The binder covered a patch of an OsmC family peroxiredoxin from Chloroflexota where strands met neighbouring loops, a surface of aliphatic and aromatic side chains, charged groups and accessible backbone. Every structure and binding outcome described here came from a predictive model, and none was measured.

Target sequence: MSALDHYLERKSAVLAQRRADFIASPEKATVRIQARSWVAGETGARPVKMGETLFITDSSPALAGHGLGPTAPEMLLGALASCLVHTYLIQAVLLSIPLESVEVEVHGAVPMGGVVGLPYEKPPQIEEIAYTAHVRSSASPEAIARMHQAVEETCPVLNTLRFPTKVVRREA

Starting binder sequence: NEKKEKLKALIETLKDIFKELKDEDDDDDDDEEEFEEIIKKATKKLKGDDFEEVIKDLKKVTGFFSKQEGLVIQIYNILYKL

Here is the predicted structure of the unmutated complex.
Amino acid sequence: MSALDHYLERKSAVLAQRRADFIASPEKATVRIQARSWVAGETGARPVKMGETLFITDSSPALAGHGLGPTAPEMLLGALASCLVHTYLIQAVLLSIPLESVEVEVHGAVPMGGVVGLPYEKPPQIEEIAYTAHVRSSASPEAIARMHQAVEETCPVLNTLRFPTKVVRREA
Amino acid sequence: NEKKEKLKALIETLKDIFKELKDEDDDDDDDEEEFEEIIKKATKKLKGDDFEEVIKDLKKVTGFFSKQEGLVIQIYNILYKL
């Protein structure tokens, strides 16, 4: 008896339509996404245009920024948190698990030494990435465990971080 | 001080975004003249440490980003935390 039930009913119908569409036209099952960022004048802030949506990212004063928006590492963790929440909504529908609420917290640690020019043994990357999903559901513990597993298997952002992903610099 | 530097950086960042969005697809330049006038006034008020008036001007500037609702909300949040 939550507002989420109405959304999940609508999502179920939409996902069924998408499955039918992708079966009929497999080439439509791949969605192209893009983003662009640049340096805003002499501020150091980096506006980011993600599809049609524009957003300011920035650095803290410790790295000569002004805190006008989240840092890029924070944006990465935010993308992970958002995608995990959405994948819980998807899997609740696909597994027919009642979902009353979901919230995801994500944490990580950035080794800054190599970023600022100190010696390093491996390229800097965000370490100790961990998430906690706060799920409220009337389903059995076994059903909830299946949902956690299905989320881990199918979240695109999580899998992009967990498995090697080629990133290529192309010539301008 | 920190408030002044943050407002200065915000002004310059919004100028840059406006110019970038105009260059992508611009069929009408009337908005540019109005935008620049408000920004010029805000910059002058900032030099005089009139922070409340700068904030008012920057709220008016959000009208030029109406197609970017997320950015508008972000600007208001920045201004609120000052």

The 82-residue binder presented helix 1 mainly to the target's loops and helix 4 mainly to its strands. Each trial modified the incumbent, the best design up to that point.

## Trial 1: positions 12 and 16

Changing Glu12 to Arg and Asp16 to Lys was predicted to weaken binding. In helix 1, Glu12 had rested against target Thr43, while Asp16 had hydrogen-bonded to target Trp38 and the Gly41 backbone. The variant could not be placed reliably on the target. Lysine cannot accept hydrogen bonds as aspartate does, a possible cause, although the two charge reversals were not separated.

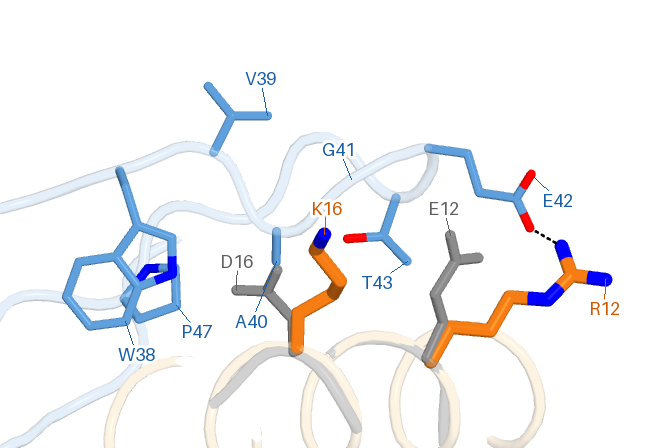
Asp16 to Lys and Glu12 to Arg near target Trp38, Gly41 and Thr43, with old side chains gray, new ones orange and target residues blue. Here and below, any dashes link polar atoms that lie close in one sampled model; some don't hold up in repeat predictions, and the text doesn't count them.

## Trial 2: positions 12, 20, 70 and 80

With Glu12 to Ile, Glu20 to Phe, Gly70 to Val and Tyr80 to Asp, predicted affinity increased, and all four were carried forward. Ile12 reached target Glu42 as well as Thr43. Phe20 lay against target Arg36, Trp38 and Lys49, whose ring and long methylene chains suit an aromatic partner. Val70 gave helix 4 new contact with target Thr53 and Phe55; position 80 stayed off the interface. Together, the added nonpolar contacts apparently outweighed the salt bridges that binder Glu20 and Glu24 had lost with target Arg36.

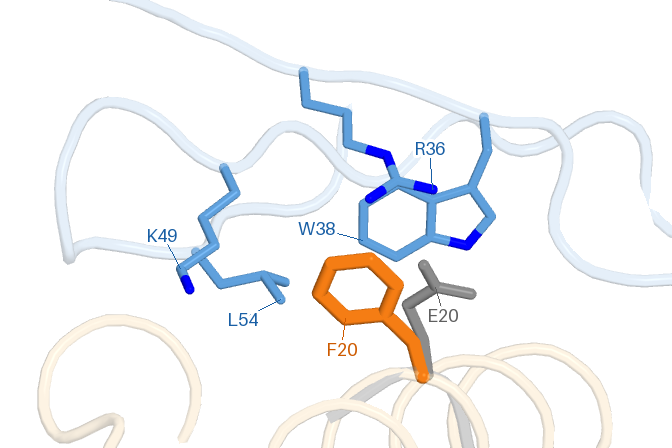
Glu20 to Phe beside target Arg36, Trp38 and Lys49.

## Trial 3: positions 5, 9 and 70

Glu5 to Ile, Ala9 to Met and Val70 to Ala left predicted affinity about level, and the incumbent stayed. Position 5 still only grazed target His66, and Met9 met the same target residues as alanine, Thr43 and His66. Ala70 loosened its contact with the target strand, while binder Glu24 gained contact with target Lys49. The effects may have been small or may have cancelled.

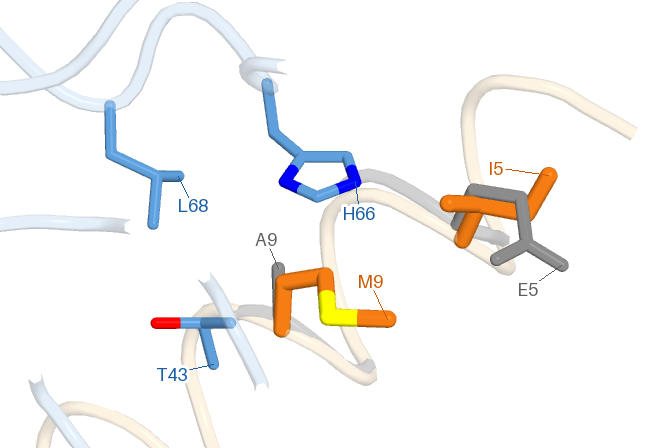
Ala9 to Met and Glu5 to Ile near target Thr43 and His66.

## Trial 4: positions 5 and 71

The calculation disfavored Glu5 to Asp combined with Leu71 to Ala. Position 5 remained marginal. Leu71, in helix 4, had spanned target Leu54 and Ile56, whereas alanine reached only Leu54. Poorer coverage of this hydrophobic pair was the likelier cause.

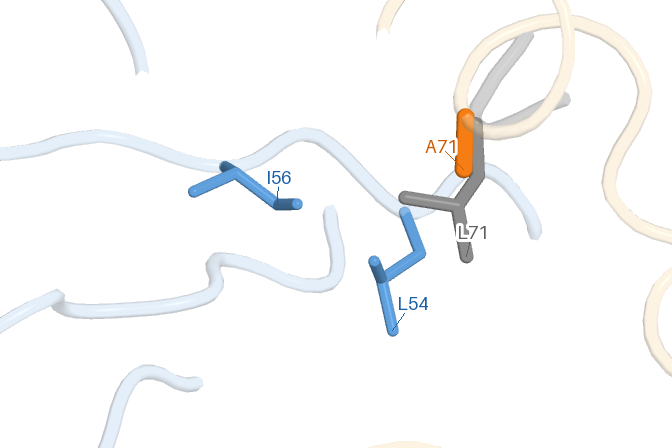
Leu71 to Ala opposite target Leu54 and Ile56.

## Trial 5: positions 25, 68 and 82

Asp25 to Glu, Gln68 to Tyr and Leu82 to Val were together predicted to strengthen binding, giving a new incumbent. Only binder position 68, in the loop before helix 4, touched the target. Its glutamine had hydrogen-bonded to the backbone of target Glu52 and Leu54; tyrosine instead laid its broad ring against both and Lys49.

Binder Leu71 gained a backbone hydrogen bond with target Leu54, and binder Glu24 switched its salt bridge from target Lys49 to Arg36. These gains plausibly offset the contacts lost by binder Phe20 with target Lys49 and by binder Val70 with target Phe55.

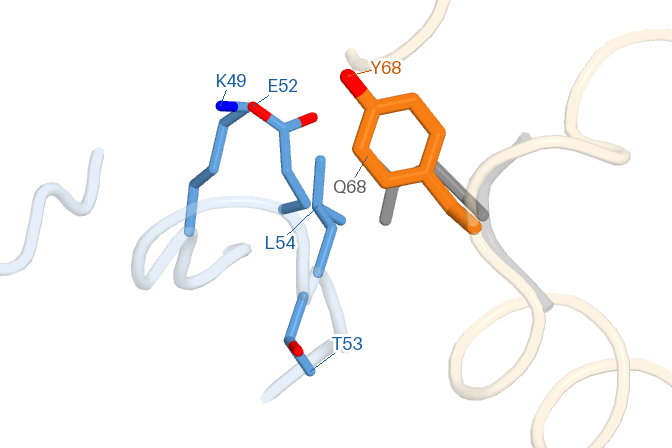
Gln68 to Tyr beside target Lys49, Glu52 and Leu54.

## Trial 6: positions 26 and 69

Asp26 to Gly with Glu69 to Pro was superior by the score, and both were kept. Neither position made lasting contact with the target before or after, so contacts did not explain the result. Glycine may have eased the loop after helix 1, and proline may have steadied the start of helix 4.

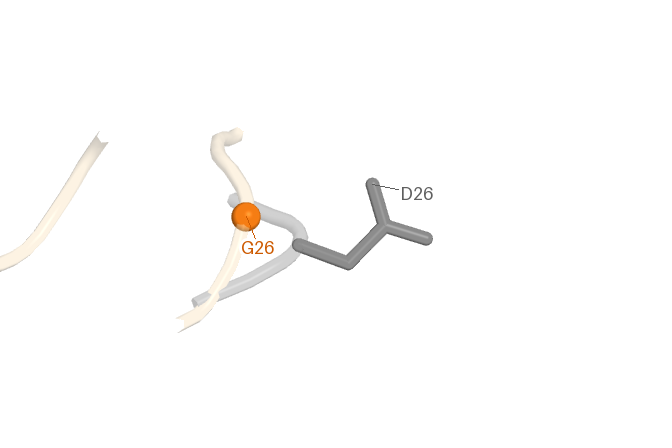
Asp26 to Gly, with no target residue close enough to be drawn.

## Trial 7: positions 12 and 74

Predicted affinity decreased sharply with Ile12 to Phe and Gln74 to Val. The larger Phe12 only brushed target Glu42 and Thr43. From helix 4, Gln74 had hydrogen-bonded to the backbone of target Ile56 and Leu68, which valine's short, nonpolar side chain could not do. Losing these bonds probably mattered, though the poorer fit at position 12 could have contributed.

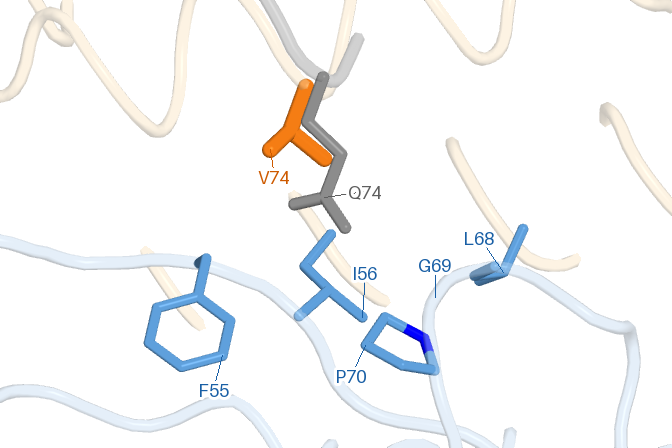
Gln74 to Val near target Phe55, Ile56 and Leu68.

## Trial 8: positions 6 and 9

Lys6 to Arg and Ala9 to Leu were expected to hurt considerably. Arg6 exchanged lysine's contact with target Leu68 for a hydrogen bond to the target His66 backbone. Leu9 kept alanine's partners, but binder Thr13 lost its hydrogen bond to target Thr43. Since methionine had been tolerated at position 9, size alone seemed an insufficient explanation; leucine's branching or the arginine may have shifted helix 1.

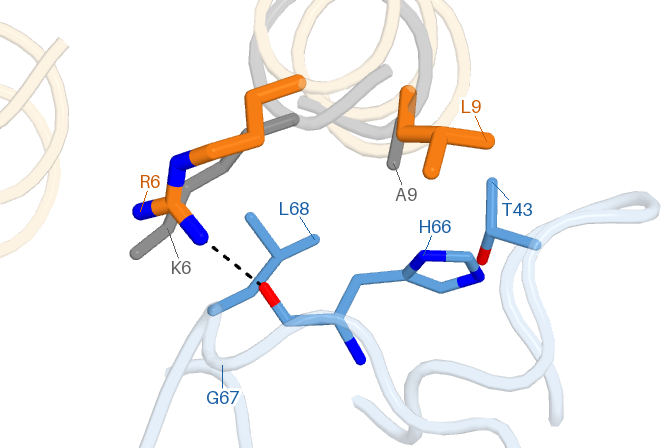
Ala9 to Leu and Lys6 to Arg near target Thr43, His66 and Leu68.

## Trial 9: positions 6, 20, 67 and 78

The combination of Lys6 to Arg, Phe20 to Asp, Lys67 to Ala and Ile78 to Ser was far inferior by the score. This time Arg6 stayed against target Leu68, but Ser78 lost isoleucine's contact with it. Position 67 remained peripheral. Asp20 still touched target Trp38 and formed a salt bridge with Arg36, and binder Glu24 added one with target Lys49. Exposed ion pairs apparently could not replace the lost nonpolar surface.

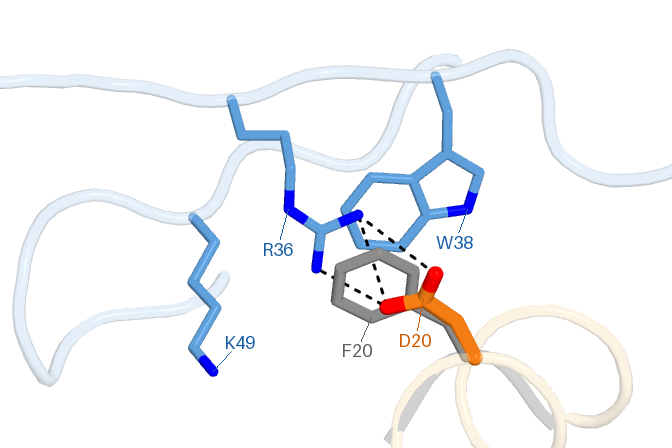
Phe20 to Asp beside target Arg36, Trp38 and Lys49.

## Trial 10: positions 16, 21, 24 and 70

Asp16 to Phe, Leu21 to Gln, Glu24 to Phe and Val70 to Tyr were strongly disfavored by the calculation. Phe16 lay against target Ala40 and Gly41 without aspartate's hydrogen bonds, and Phe24 gave up the salt bridge to target Arg36. Gln21 lost leucine's light contact with target Leu54, while Tyr70 merely kept target Thr53. Binder Leu71 also lost its backbone hydrogen bond. The added rings seemed a poor exchange for these polar links.

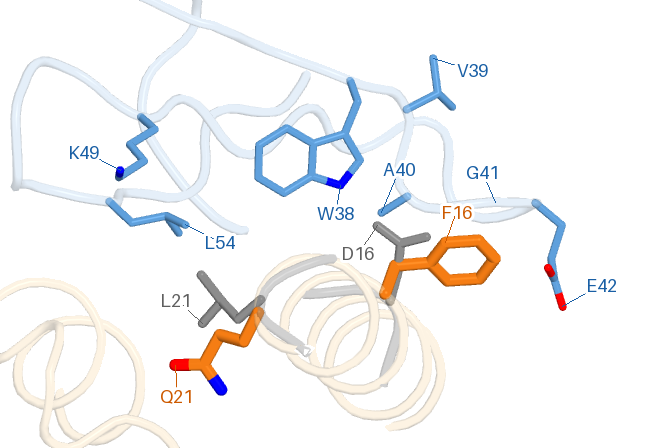
Asp16 to Phe and Leu21 to Gln near target Trp38, Ala40, Gly41 and Leu54.

## Trial 11: positions 13, 20, 21 and 68

Thr13 to Met, Phe20 to Tyr, Leu21 to Tyr and Tyr68 to Met were predicted to weaken binding greatly. Met13 extended to target Ala45 and Pro47 but lacked threonine's hydrogen bond to Thr43. Tyr20 traded target Arg36 for Lys49, Tyr21 settled against target Leu54, and Met68 left the interface. Binder Leu71 and Gln74 lost hydrogen bonds to the target backbone at Leu54 and Leu68, respectively, suggesting that the damage extended to helix 4.

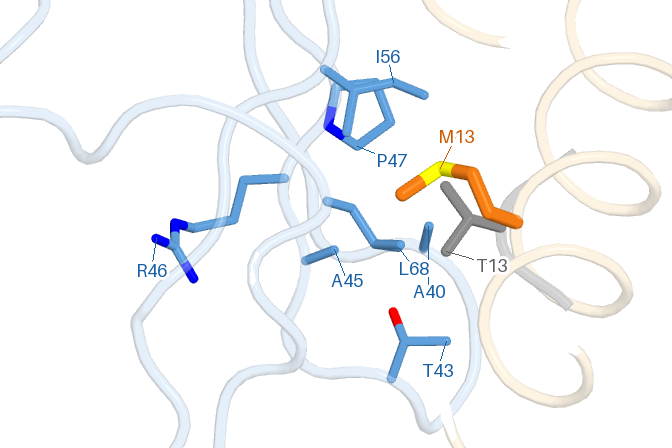
Thr13 to Met among target Ala40, Thr43, Ala45, Pro47 and Ile56.

## Trial 12: positions 13, 17, 70 and 71

After Thr13 to Ser, Ile17 to Met, Val70 to Trp and Leu71 to Met, predicted affinity decreased steeply. No dependable binding arrangement emerged, so the new contacts were unknown. Thr13, Ile17 and Leu71 had all converged on target Ile56, and Val70 had adjoined target Thr53. Replacing so many branched side chains may have spoiled the central fit.

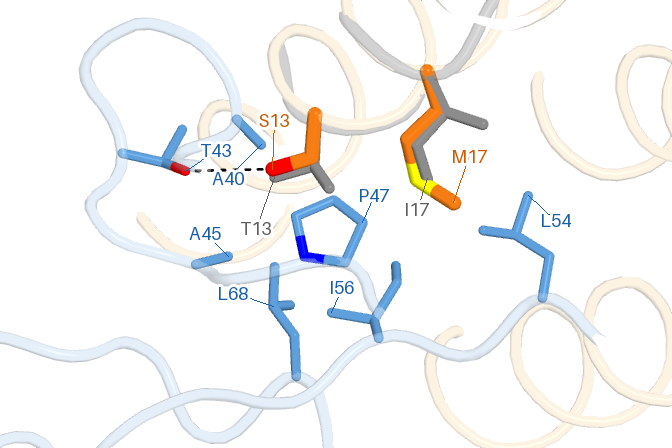
Thr13 to Ser and Ile17 to Met near target Thr43, Pro47, Leu54 and Ile56.

## Trial 13: positions 13 and 17

Thr13 to Ala with Ile17 to Leu was expected to hurt. Leu17 preserved contact with target Pro47, Leu54 and Ile56, but Ala13 lost the hydrogen bond to target Thr43 and the contact with Ile56. Binder Ala9 also lost target Thr43, and binder Phe20 shifted from target Arg36 toward Lys49 and Leu54. Removing threonine, which offers both a hydroxyl and a methyl group, seemed the likelier cause.

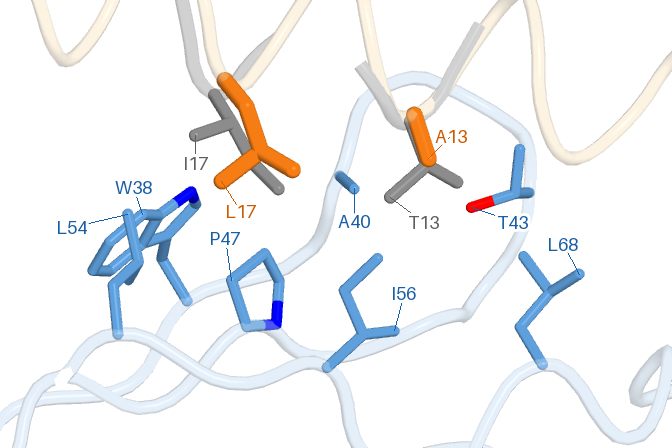
Ile17 to Leu and Thr13 to Ala near target Thr43, Pro47, Leu54 and Ile56.

## Trial 14: positions 10 and 21

Leu10 to Met and Leu21 to Pro proved markedly inferior by the score. The leucines had only skimmed the target, Leu10 at Ile56 and Leu68, and Leu21 at Leu54; of these contacts only that with Leu68 survived. Binder Glu24 lost its salt bridge, and binder Tyr68 lost target Lys49 and Glu52. Proline within helix 1 may have distorted it and displaced these neighbours.

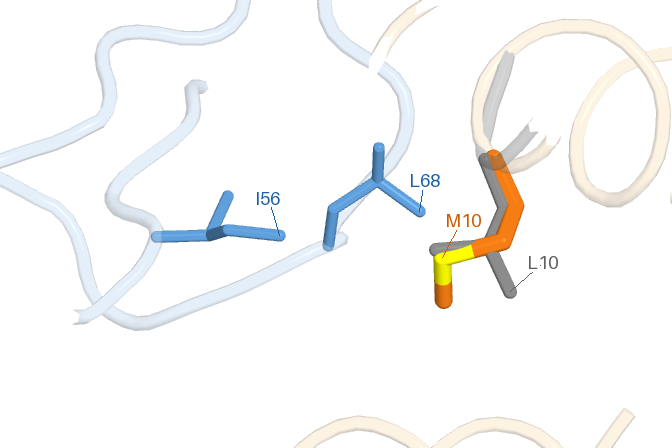
Leu10 to Met near target Ile56 and Leu68.

## Trial 15: positions 20, 21, 68 and 70

The calculation heavily disfavored Phe20 to Tyr, Leu21 to Asn, Tyr68 to Leu and Val70 to Ala. Tyr20 again traded target Arg36 for Lys49. Binder Leu68 retained only target Leu54, and Asn21 and Ala70 made only glancing contact. Ala70 had been tolerated earlier, so suspicion fell on the other three substitutions.

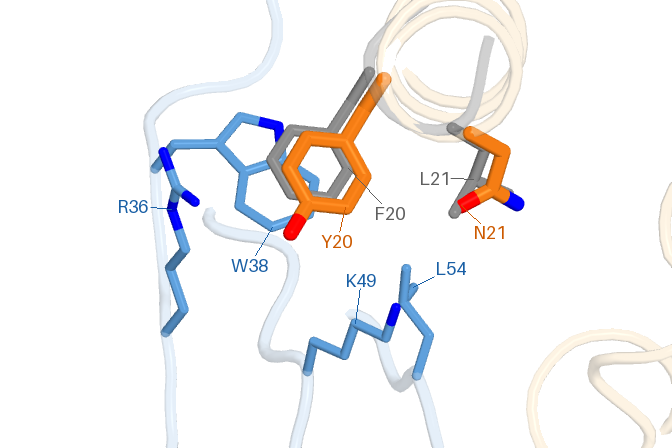
Phe20 to Tyr and Leu21 to Asn near target Arg36, Trp38, Lys49 and Leu54.

## Trial 16: positions 2, 16, 22 and 73

Glu2 to Pro, Asp16 to Asn, Lys22 to Gln and Ile73 to Ala left predicted binding essentially unchanged and were not adopted. Only position 16 lay at the interface. Asn16 kept the hydrogen bond to target Trp38 but not that to Gly41, and binder Lys6 slipped off target Leu68. A small hydrogen-bond acceptor apparently sufficed at position 16, even without a charge.

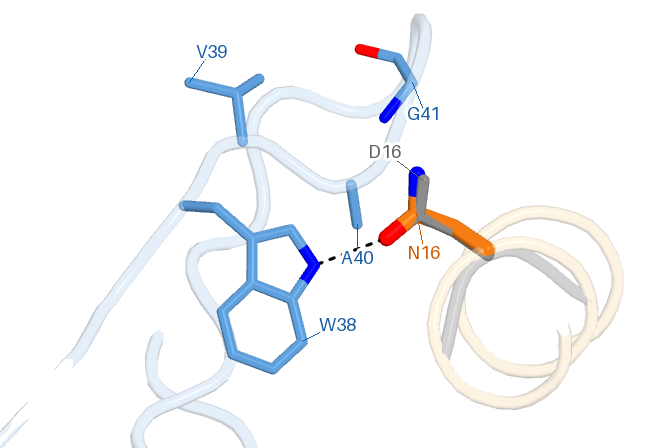
Asp16 to Asn beside target Trp38, Ala40 and Gly41.

## The resulting design and the target's preferences

The best design was the incumbent from trial 6, which also carried the substitutions of trials 2 and 5. It was far superior to the start by the score, and its interface was confidently predicted.

Final binder sequence: NEKKEKLKALIITLKDIFKFLKDEEGDDDDDEEEFEEIIKKATKKLKGDDFEEVIKDLKKVTGFFSKYPVLVIQIYNILDKV

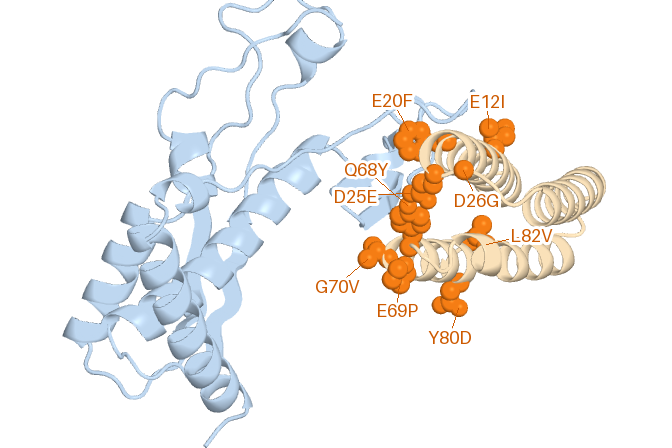
The final complex, with the target pale blue, the binder pale orange and side chains that differ from the start as orange spheres.

Because substitutions came in groups, the preferences of individual positions remained inferences. The predictions favored branched hydrophobic side chains at binder positions 17 and 71 over target Leu54 and Ile56, with Ile12 against target Thr43 and Ile78 against target Leu68. They favored aromatic rings at the edge: binder Phe20 against target Arg36 and Trp38, and binder Tyr68 against target Lys49, Glu52 and Leu54.

The favored polar anchors on the binder were Thr13 for target Thr43, Asp or Asn at position 16 for target Trp38, Glu24 for target Arg36, and Gln74 for the target backbone. Away from the interface, Gly26 and Pro69 were favored as a pair.

The calculations argued against combinations that stripped those hydrogen bonds, shrank binder Leu71 or Ile78, replaced Phe20, Tyr68 or the lightly contacting Leu21, or put arginine at position 6.